# An antibody Fv against a UPF0033 domain-containing protein

A lysine, followed directly by three glutamates, marked the site on this UPF0033 domain-containing protein, placing opposite charges side by side where a strand ran into a loop.

Target: MVCPMPVLMIKKELKKMSSGQVLELIVDDIGALKDVPALLNKTGDDIISTKEEETQITFLIKKV

Starting Fv: VH: EVQLVQSGAEVKKPGASVKVSCKASGYTFTRHSMHWVRQAPGQGLEWIGGILIRRRRTYYRRKFQGRVTMTADTSTSTVYMELSSLRSEDTAVYYCARVNRTPRPGSYVFDYWGQGTLVTVSS VL: DVQVTQSPSSLSASVGDRVTITCRSSQSLLSIGGFNYLSWYLHKPGKAPQLLIYDASNRASGVPDRFSGSGSGTDFTLTISSLQPEDFATYYCLQDYLNPRTFGQGTKVEIK

This is the structural model for those sequences.
Amino acid sequence: MVCPMPVLMIKKELKKMSSGQVLELIVDDIGALKDVPALLNKTGDDIISTKEEETQITFLIKKV
Amino acid sequence: EVQLVQSGAEVKKPGASVKVSCKASGYTFTRHSMHWVRQAPGQGLEWIGGILIRRRRTYYRRKFQGRVTMTADTSTSTVYMELSSLRSEDTAVYYCARVNRTPRPGSYVFDYWGQGTLVTVSS
Amino acid sequence: DVQVTQSPSSLSASVGDRVTITCRSSQSLLSIGGFNYLSWYLHKPGKAPQLLIYDASNRASGVPDRFSGSGSGTDFTLTISSLQPEDFATYYCLQDYLNPRTFGQGTKVEIK
């Protein structure tokens, strides 16, 4: 099943974080490989790791 | 019972290529990525890269980029790692290792390993 | 790249001894959820490596309870509370916070 990734939830979590903290984002939708970088380009926060595995993708996102 | 059985030892000359196989059994082959790790004599373990079998994607440590190719054959449940332009410092035992998720989402480990394949590169 | 450094490089111990191995990371391996991207492996010559500890402190299935892991951020410890004859091996920490995945250089535990 494709799990939609709510942009609002990611933004909300990043808003709570202090600079330098790292968010773990786990998704199973291949569309996230495009959508998550696009979102973070707008927020100015960094993807420091993208780990693809057979059933899910894990991003580590550093709050700038 | 999960098993990973690797091909036998190889002796190669500098400049040659080697292709090591890893035959998997006891689990759904396409639901787990396969990684390769080596150990040179007197050295520690070194991660080489991995292959996503169902997704048909590979990722390699930068120092091996351009010299390593990983492939999979789903009909035989076998992963291959080919290393080209061999040098003496490539002498090592090469391991395949299955990736599995732990009970914590987003946490991954190498839970089953092959027996290792010694590759010796000598003049 | 993230570097992980083990201490000591080798040690000699007797059966029954408490053994402590440390692993220090060049940067924090901790996410905001409190998870550390560090695992411990055991490796005997001629055998495949074996997973001991994942997420810094959780024992893998089948691992005896004399093995424990602790630490967070940059400093991690593997402890063997009472060393057994089958525990003489080389131990490695592994970080998978960032690619490339990197192992510590190893700690060889030898019989005294």

Numbering ran sequentially along each chain, without an antibody scheme. All structures and binding effects were computed rather than measured.

## 1. Heavy 33 and light 35

On a quick pass, S to M at heavy position 33 with F to L at light position 35 seemed to hurt predicted binding. Heavy S33, in CDR-H1, had hydrogen-bonded to target E53, which methionine's side chain could not do. Light F35 had only grazed target E24. The mutant had no reliable pose to explain the loss.

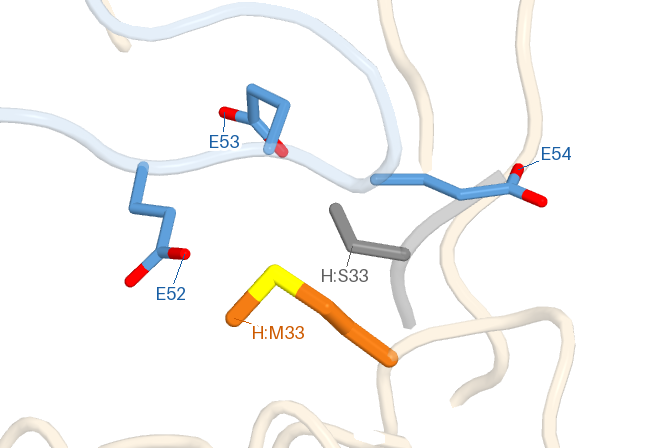
S to M at heavy position 33 near target E52, E53 and E54, with the old side chain gray, the new orange and the target blue. Throughout, dashed lines are the polar contacts of just the one model drawn; the text goes by what most predictions agree on, which may be fewer bonds.

## 2. Heavy 106 and light 37

G to L at heavy position 106 with Y to F at light position 37 was predicted to be unfavorable. Phenylalanine lacked the hydroxyl that had bonded to target E24, and leucine might have crowded CDR-H3, but an uncertain pose left both explanations open.

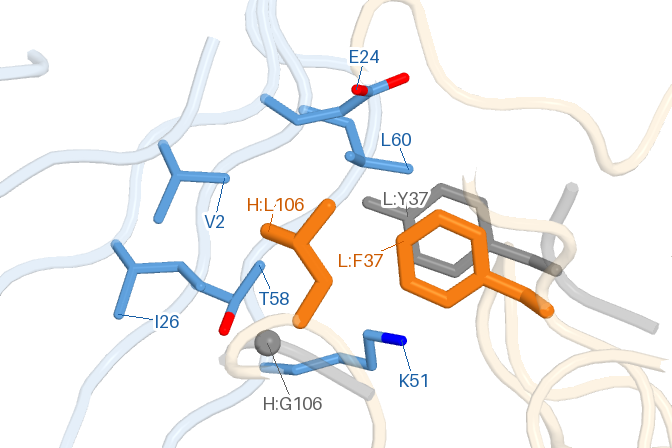
G to L at heavy position 106 and Y to F at light position 37, near target E24, I26 and L60.

## 3. Light 32 and 97

With I to W at light position 32 and Y to F at light position 97, the Fv was expected to outbind the start. In CDR-L1, tryptophan kept the backbone bond to target V22 and reached a helix, bonding to E13 and lying against K16. In CDR-L3, phenylalanine still covered the nonpolar target V22 and L60. The pair entered the working design, with neither separately credited.

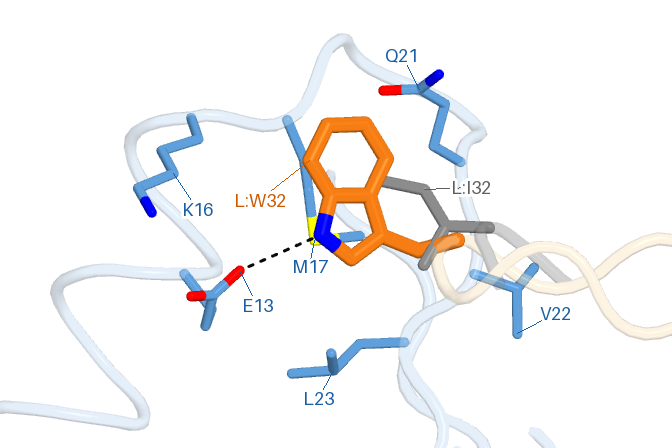
I to W at light position 32, near target E13, K16 and V22.

## 4. Light 35 and 101

Predicted binding improved with F to K at light position 35 and R to Y at light position 101. Position 35 still only brushed target E24. Position 101 traded a salt bridge with target E53 for packing against K51, whose long aliphatic stem plausibly suited a ring. Both swaps were carried forward.

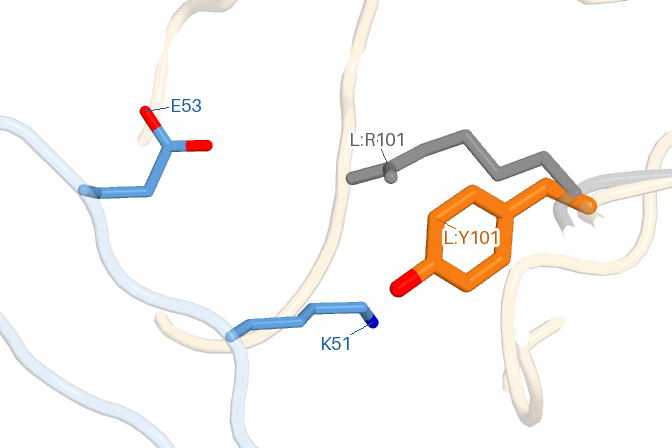
R to Y at light position 101, near target K51 and E53.

## 5. Heavy 33 and 105

At first look, S to R at heavy position 33 with P to F at heavy position 105 seemed to hurt predicted binding badly. Serine had bonded to target E53, while proline had skimmed E24, I26 and Q56. Added bulk may have outweighed arginine's complementary charge, although no dependable pose emerged.

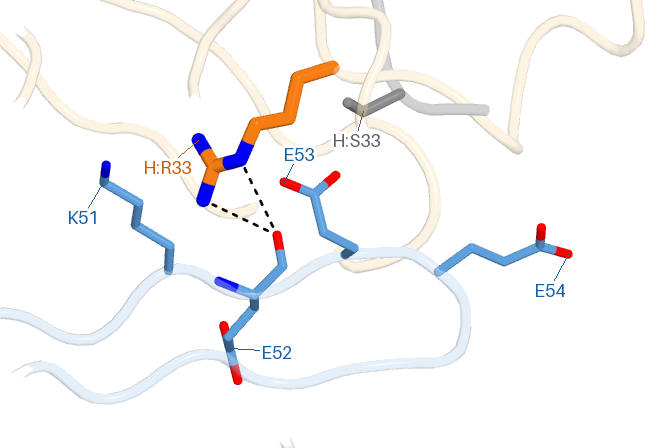
S to R at heavy position 33, near target K51 through E54.

## 6. Heavy 53 and light 32

I to Y at heavy position 53 with W to I at light position 32 was neutral for computed binding. Heavy 53 kept its backbone bond to target E54. Light 32 lost target E13, K16 and L23 but stayed bonded to V22. A new salt bridge from light K35 to target E24 may have compensated. Neither swap was kept.

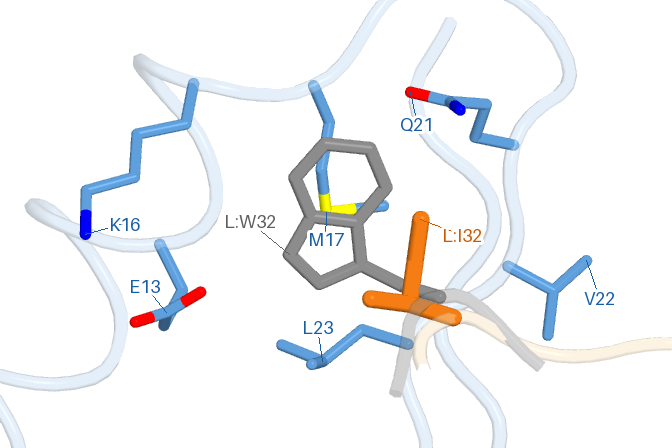
W to I at light position 32, near target E13, M17 and V22.

## 7. Light 31

As long as it carried S to T at light position 31, the Fv was predicted to outbind the working design. Serine had scarcely reached target V22 and E24, whereas threonine rested against E24, probably helped by its extra methyl group. The swap was kept.

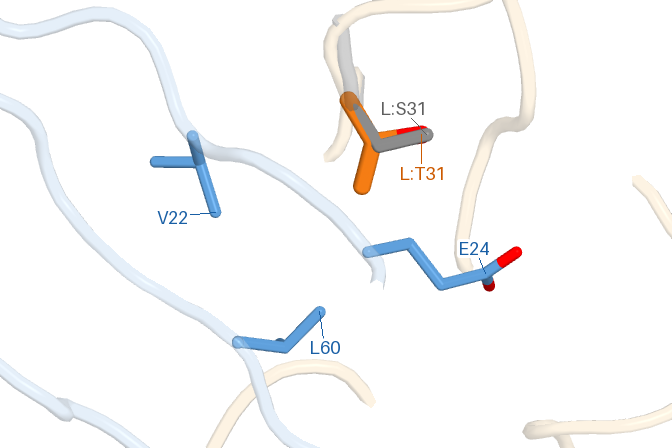
S to T at light position 31, near target V22 and E24.

## 8. Heavy 53 and light 37

Modelled binding was impaired by I to H at heavy position 53 with Y to H at light position 37. Heavy 53 retained its backbone bond. Light H37 still bonded to target E24 but lost tyrosine's packing against E24 and L60, suggesting that the hydrogen bond alone was insufficient.

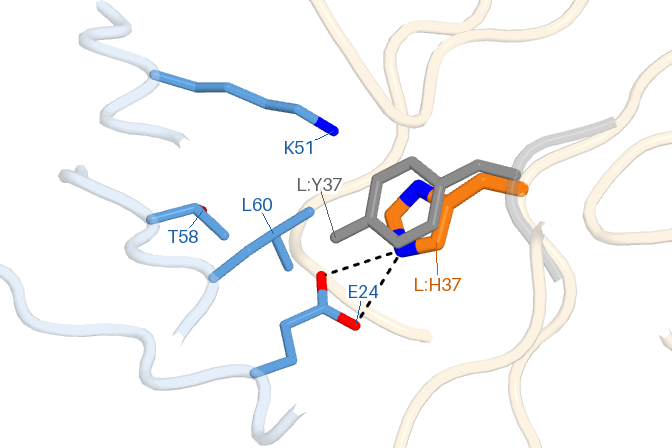
Y to H at light position 37, near target E24 and L60.

## 9. Heavy 54 and 57

On a quick pass, R to H at both heavy positions 54 and 57 seemed neutral for predicted binding. In CDR-H2, position 57 lost its salt bridge to target E52, and position 54 kept only its own backbone's bond to E54. These arginines appeared dispensable, but the working design retained them.

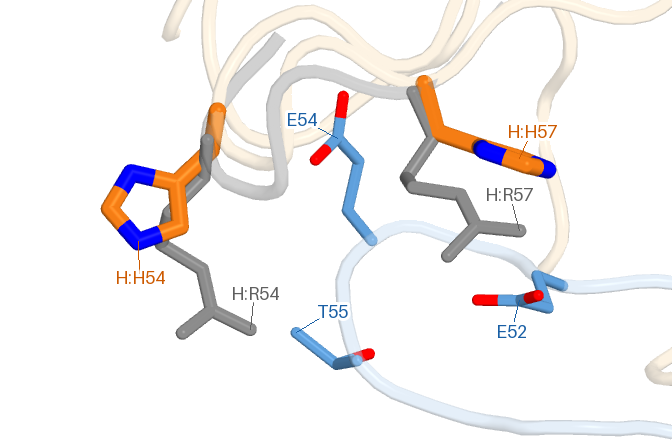
R to H at heavy positions 54 and 57, near target E52 and E54.

## 10. Heavy 105 and light 97

P to L at heavy position 105 with F to W at light position 97 was computed to be neutral and was not adopted. Leucine lost proline's contact with target I26. Tryptophan covered target V22, I48 and L60 as phenylalanine had, suggesting room for either ring.

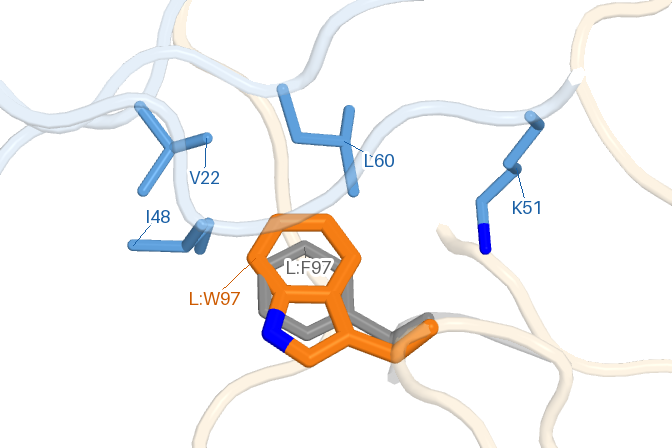
F to W at light position 97, near target V22, I48 and L60.

## 11. Light 37

With Y to D at light position 37, the Fv was expected to fall far short of the working design. The ring's packing and its bond to target E24 gave way to a carboxylate beside that glutamate. Repulsion probably compounded the lost contacts.

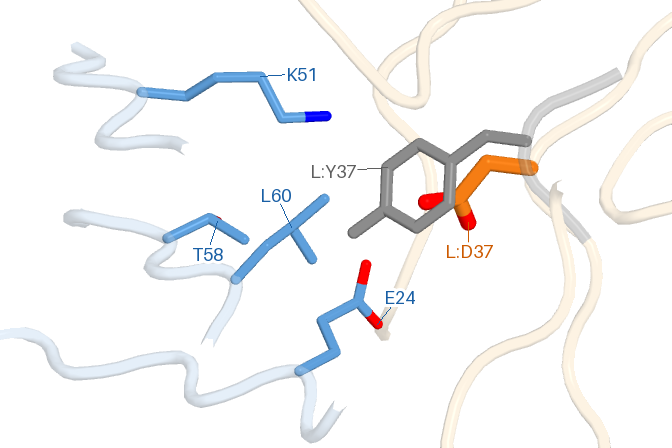
Y to D at light position 37, near target E24 and L60.

## 12. Light 98

In predicted binding, the mutant with L to N at light position 98 was impaired. Leucine had leaned on target I48, while asparagine bonded to its backbone instead. The polar bond apparently did not repay the lost hydrophobic contact.

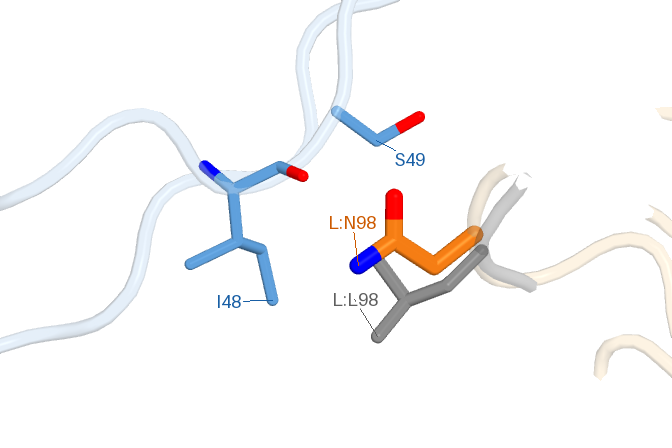
L to N at light position 98, near target I48 and S49.

## 13. Light 32 and 98

At first look, W to L at light position 32 with L to S at light position 98 seemed to weaken predicted binding. Light L32 stayed bonded to target V22 but missed E13 and K16, and serine hardly reached I48. Either shortened side chain could have been responsible.

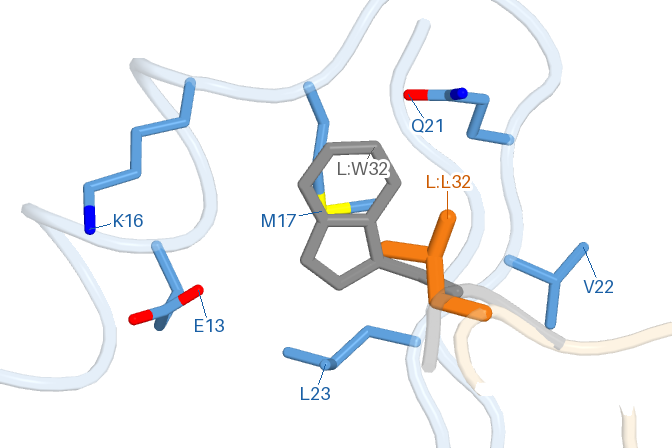
W to L at light position 32, near target E13, K16 and V22.

## 14. Heavy 32 and 52

H to M at heavy position 32 with L to Y at heavy position 52 was strongly unfavorable for modelled binding. Position 32 remained peripheral. Position 52 and heavy R55 lost contacts with target E54, and heavy S33 lost its bond to E53, suggesting that the larger tyrosine disturbed the fit around the acidic loop.

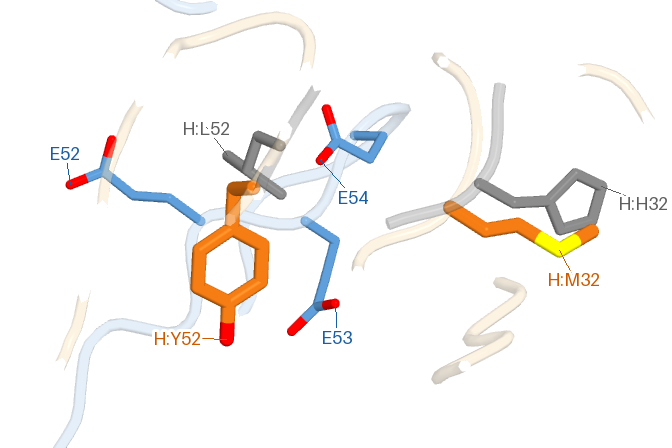
L to Y at heavy position 52 and H to M at heavy position 32, near target E52 through E54.

## 15. Heavy 32 and 105

With H to N at heavy position 32 and P to R at heavy position 105, the Fv was predicted to track the working design closely. Position 32 still grazed target E54, and arginine loosened proline's contact with I26. Both positions seemed tolerant, and neither swap was kept.

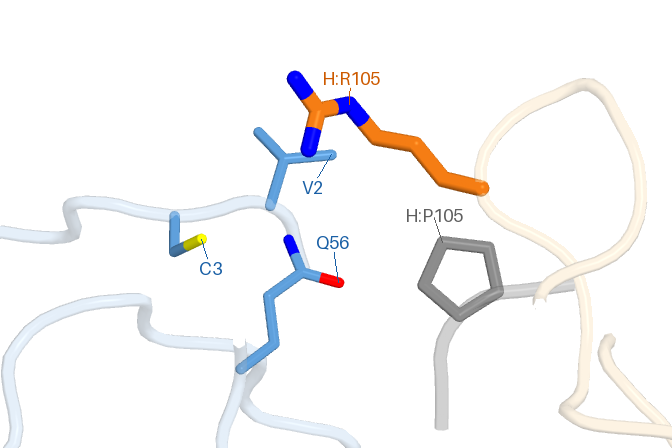
P to R at heavy position 105 near target V2, C3 and Q56, with the old binder overlaid on the new pose.

## 16. Heavy 108 and light 38

Computed binding was impaired by Y to D at heavy position 108 with L to Y at light position 38. Heavy Y108 had lain against target K51 and E53, whereas aspartate brought a like charge near E53. That seemed the likelier cause, since light 38 made no lasting contact in either form.

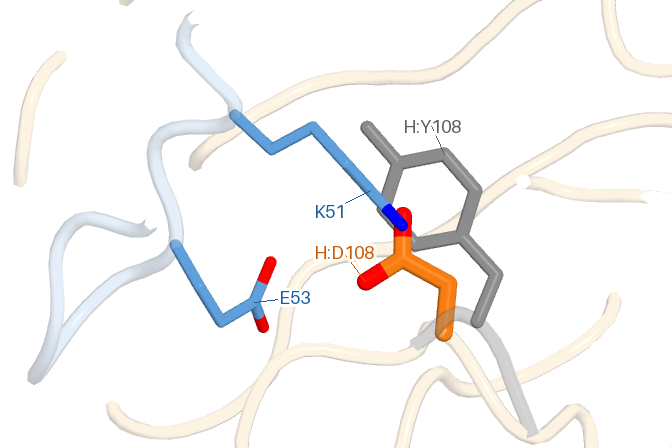
Y to D at heavy position 108, near target K51 and E53.

## 17. Light 96 and 97

On a quick pass, D to E at light position 96 with F to Y at light position 97 seemed to hurt predicted binding. The longer acid lost the salt bridge to target K51, and tyrosine lost contact with V22. Their separate costs remained unresolved.

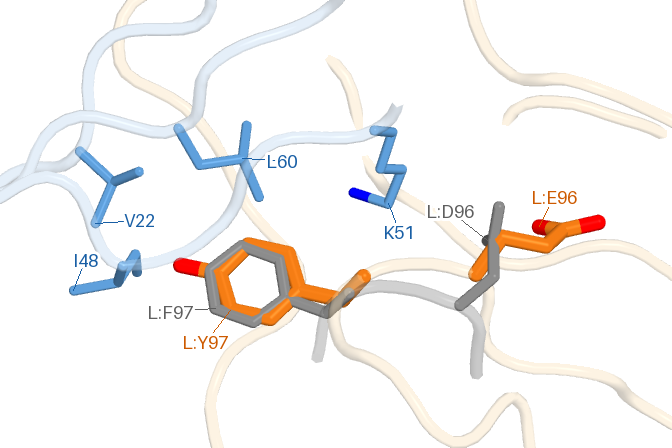
D to E at light position 96 and F to Y at light position 97, near target V22 and K51.

## 18. Heavy 53

I to H at heavy position 53 alone was neutral for predicted binding and was not kept. The bond to target E54 persisted, as expected of a backbone contact. This pointed to light H37 as the liability in mutant 8.

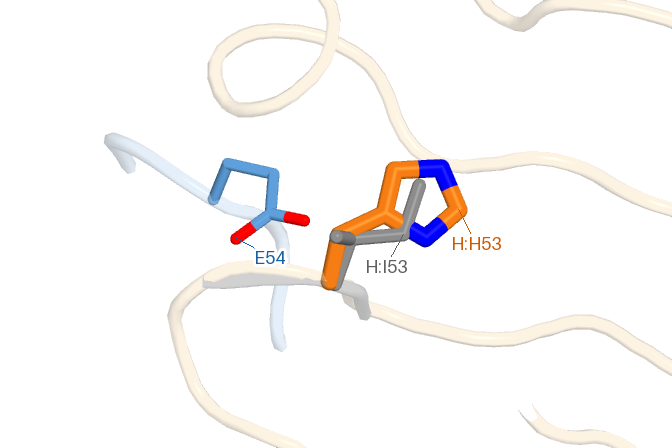
I to H at heavy position 53, near target E54.

## What the target favored

The best design was mutant 7: VH: EVQLVQSGAEVKKPGASVKVSCKASGYTFTRHSMHWVRQAPGQGLEWIGGILIRRRRTYYRRKFQGRVTMTADTSTSTVYMELSSLRSEDTAVYYCARVNRTPRPGSYVFDYWGQGTLVTVSS VL: DVQVTQSPSSLSASVGDRVTITCRSSQSLLTWGGKNYLSWYLHKPGKAPQLLIYDASNRASGVPDRFSGSGSGTDFTLTISSLQPEDFATYYCLQDFLNPYTFGQGTKVEIK

It carried light T31, W32, K35, F97 and Y101 and was predicted to bind far better than the start, with moderate confidence in the modelled interface.

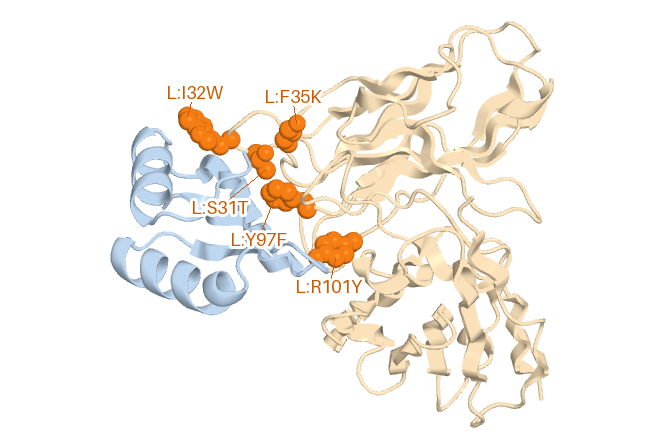
The final complex, with the target pale blue, the binder pale orange and the changed side chains as orange spheres.

On the light chain, the predictions favored packing across the target's strands: T31 and Y37 against target E24, a nonpolar aromatic at 97 over V22, I48 and L60, and leucine at 98 against I48. Target K51 was best attended by light D96, light Y101 and heavy Y108, although these were tested only in paired swaps. Light W32 reached the helix, but its own benefit was not established.

Around the target's acidic loop, the predictions favored preserving the CDR-H2 backbone bonds, with a small hydrogen-bonding residue at heavy 33 and leucine at heavy 52. Paired swaps argued against more bulk at either position and against an acid at heavy 108. The clearest changes to avoid were a polar replacement for light L98 and, above all, an acid at light 37 beside target E24.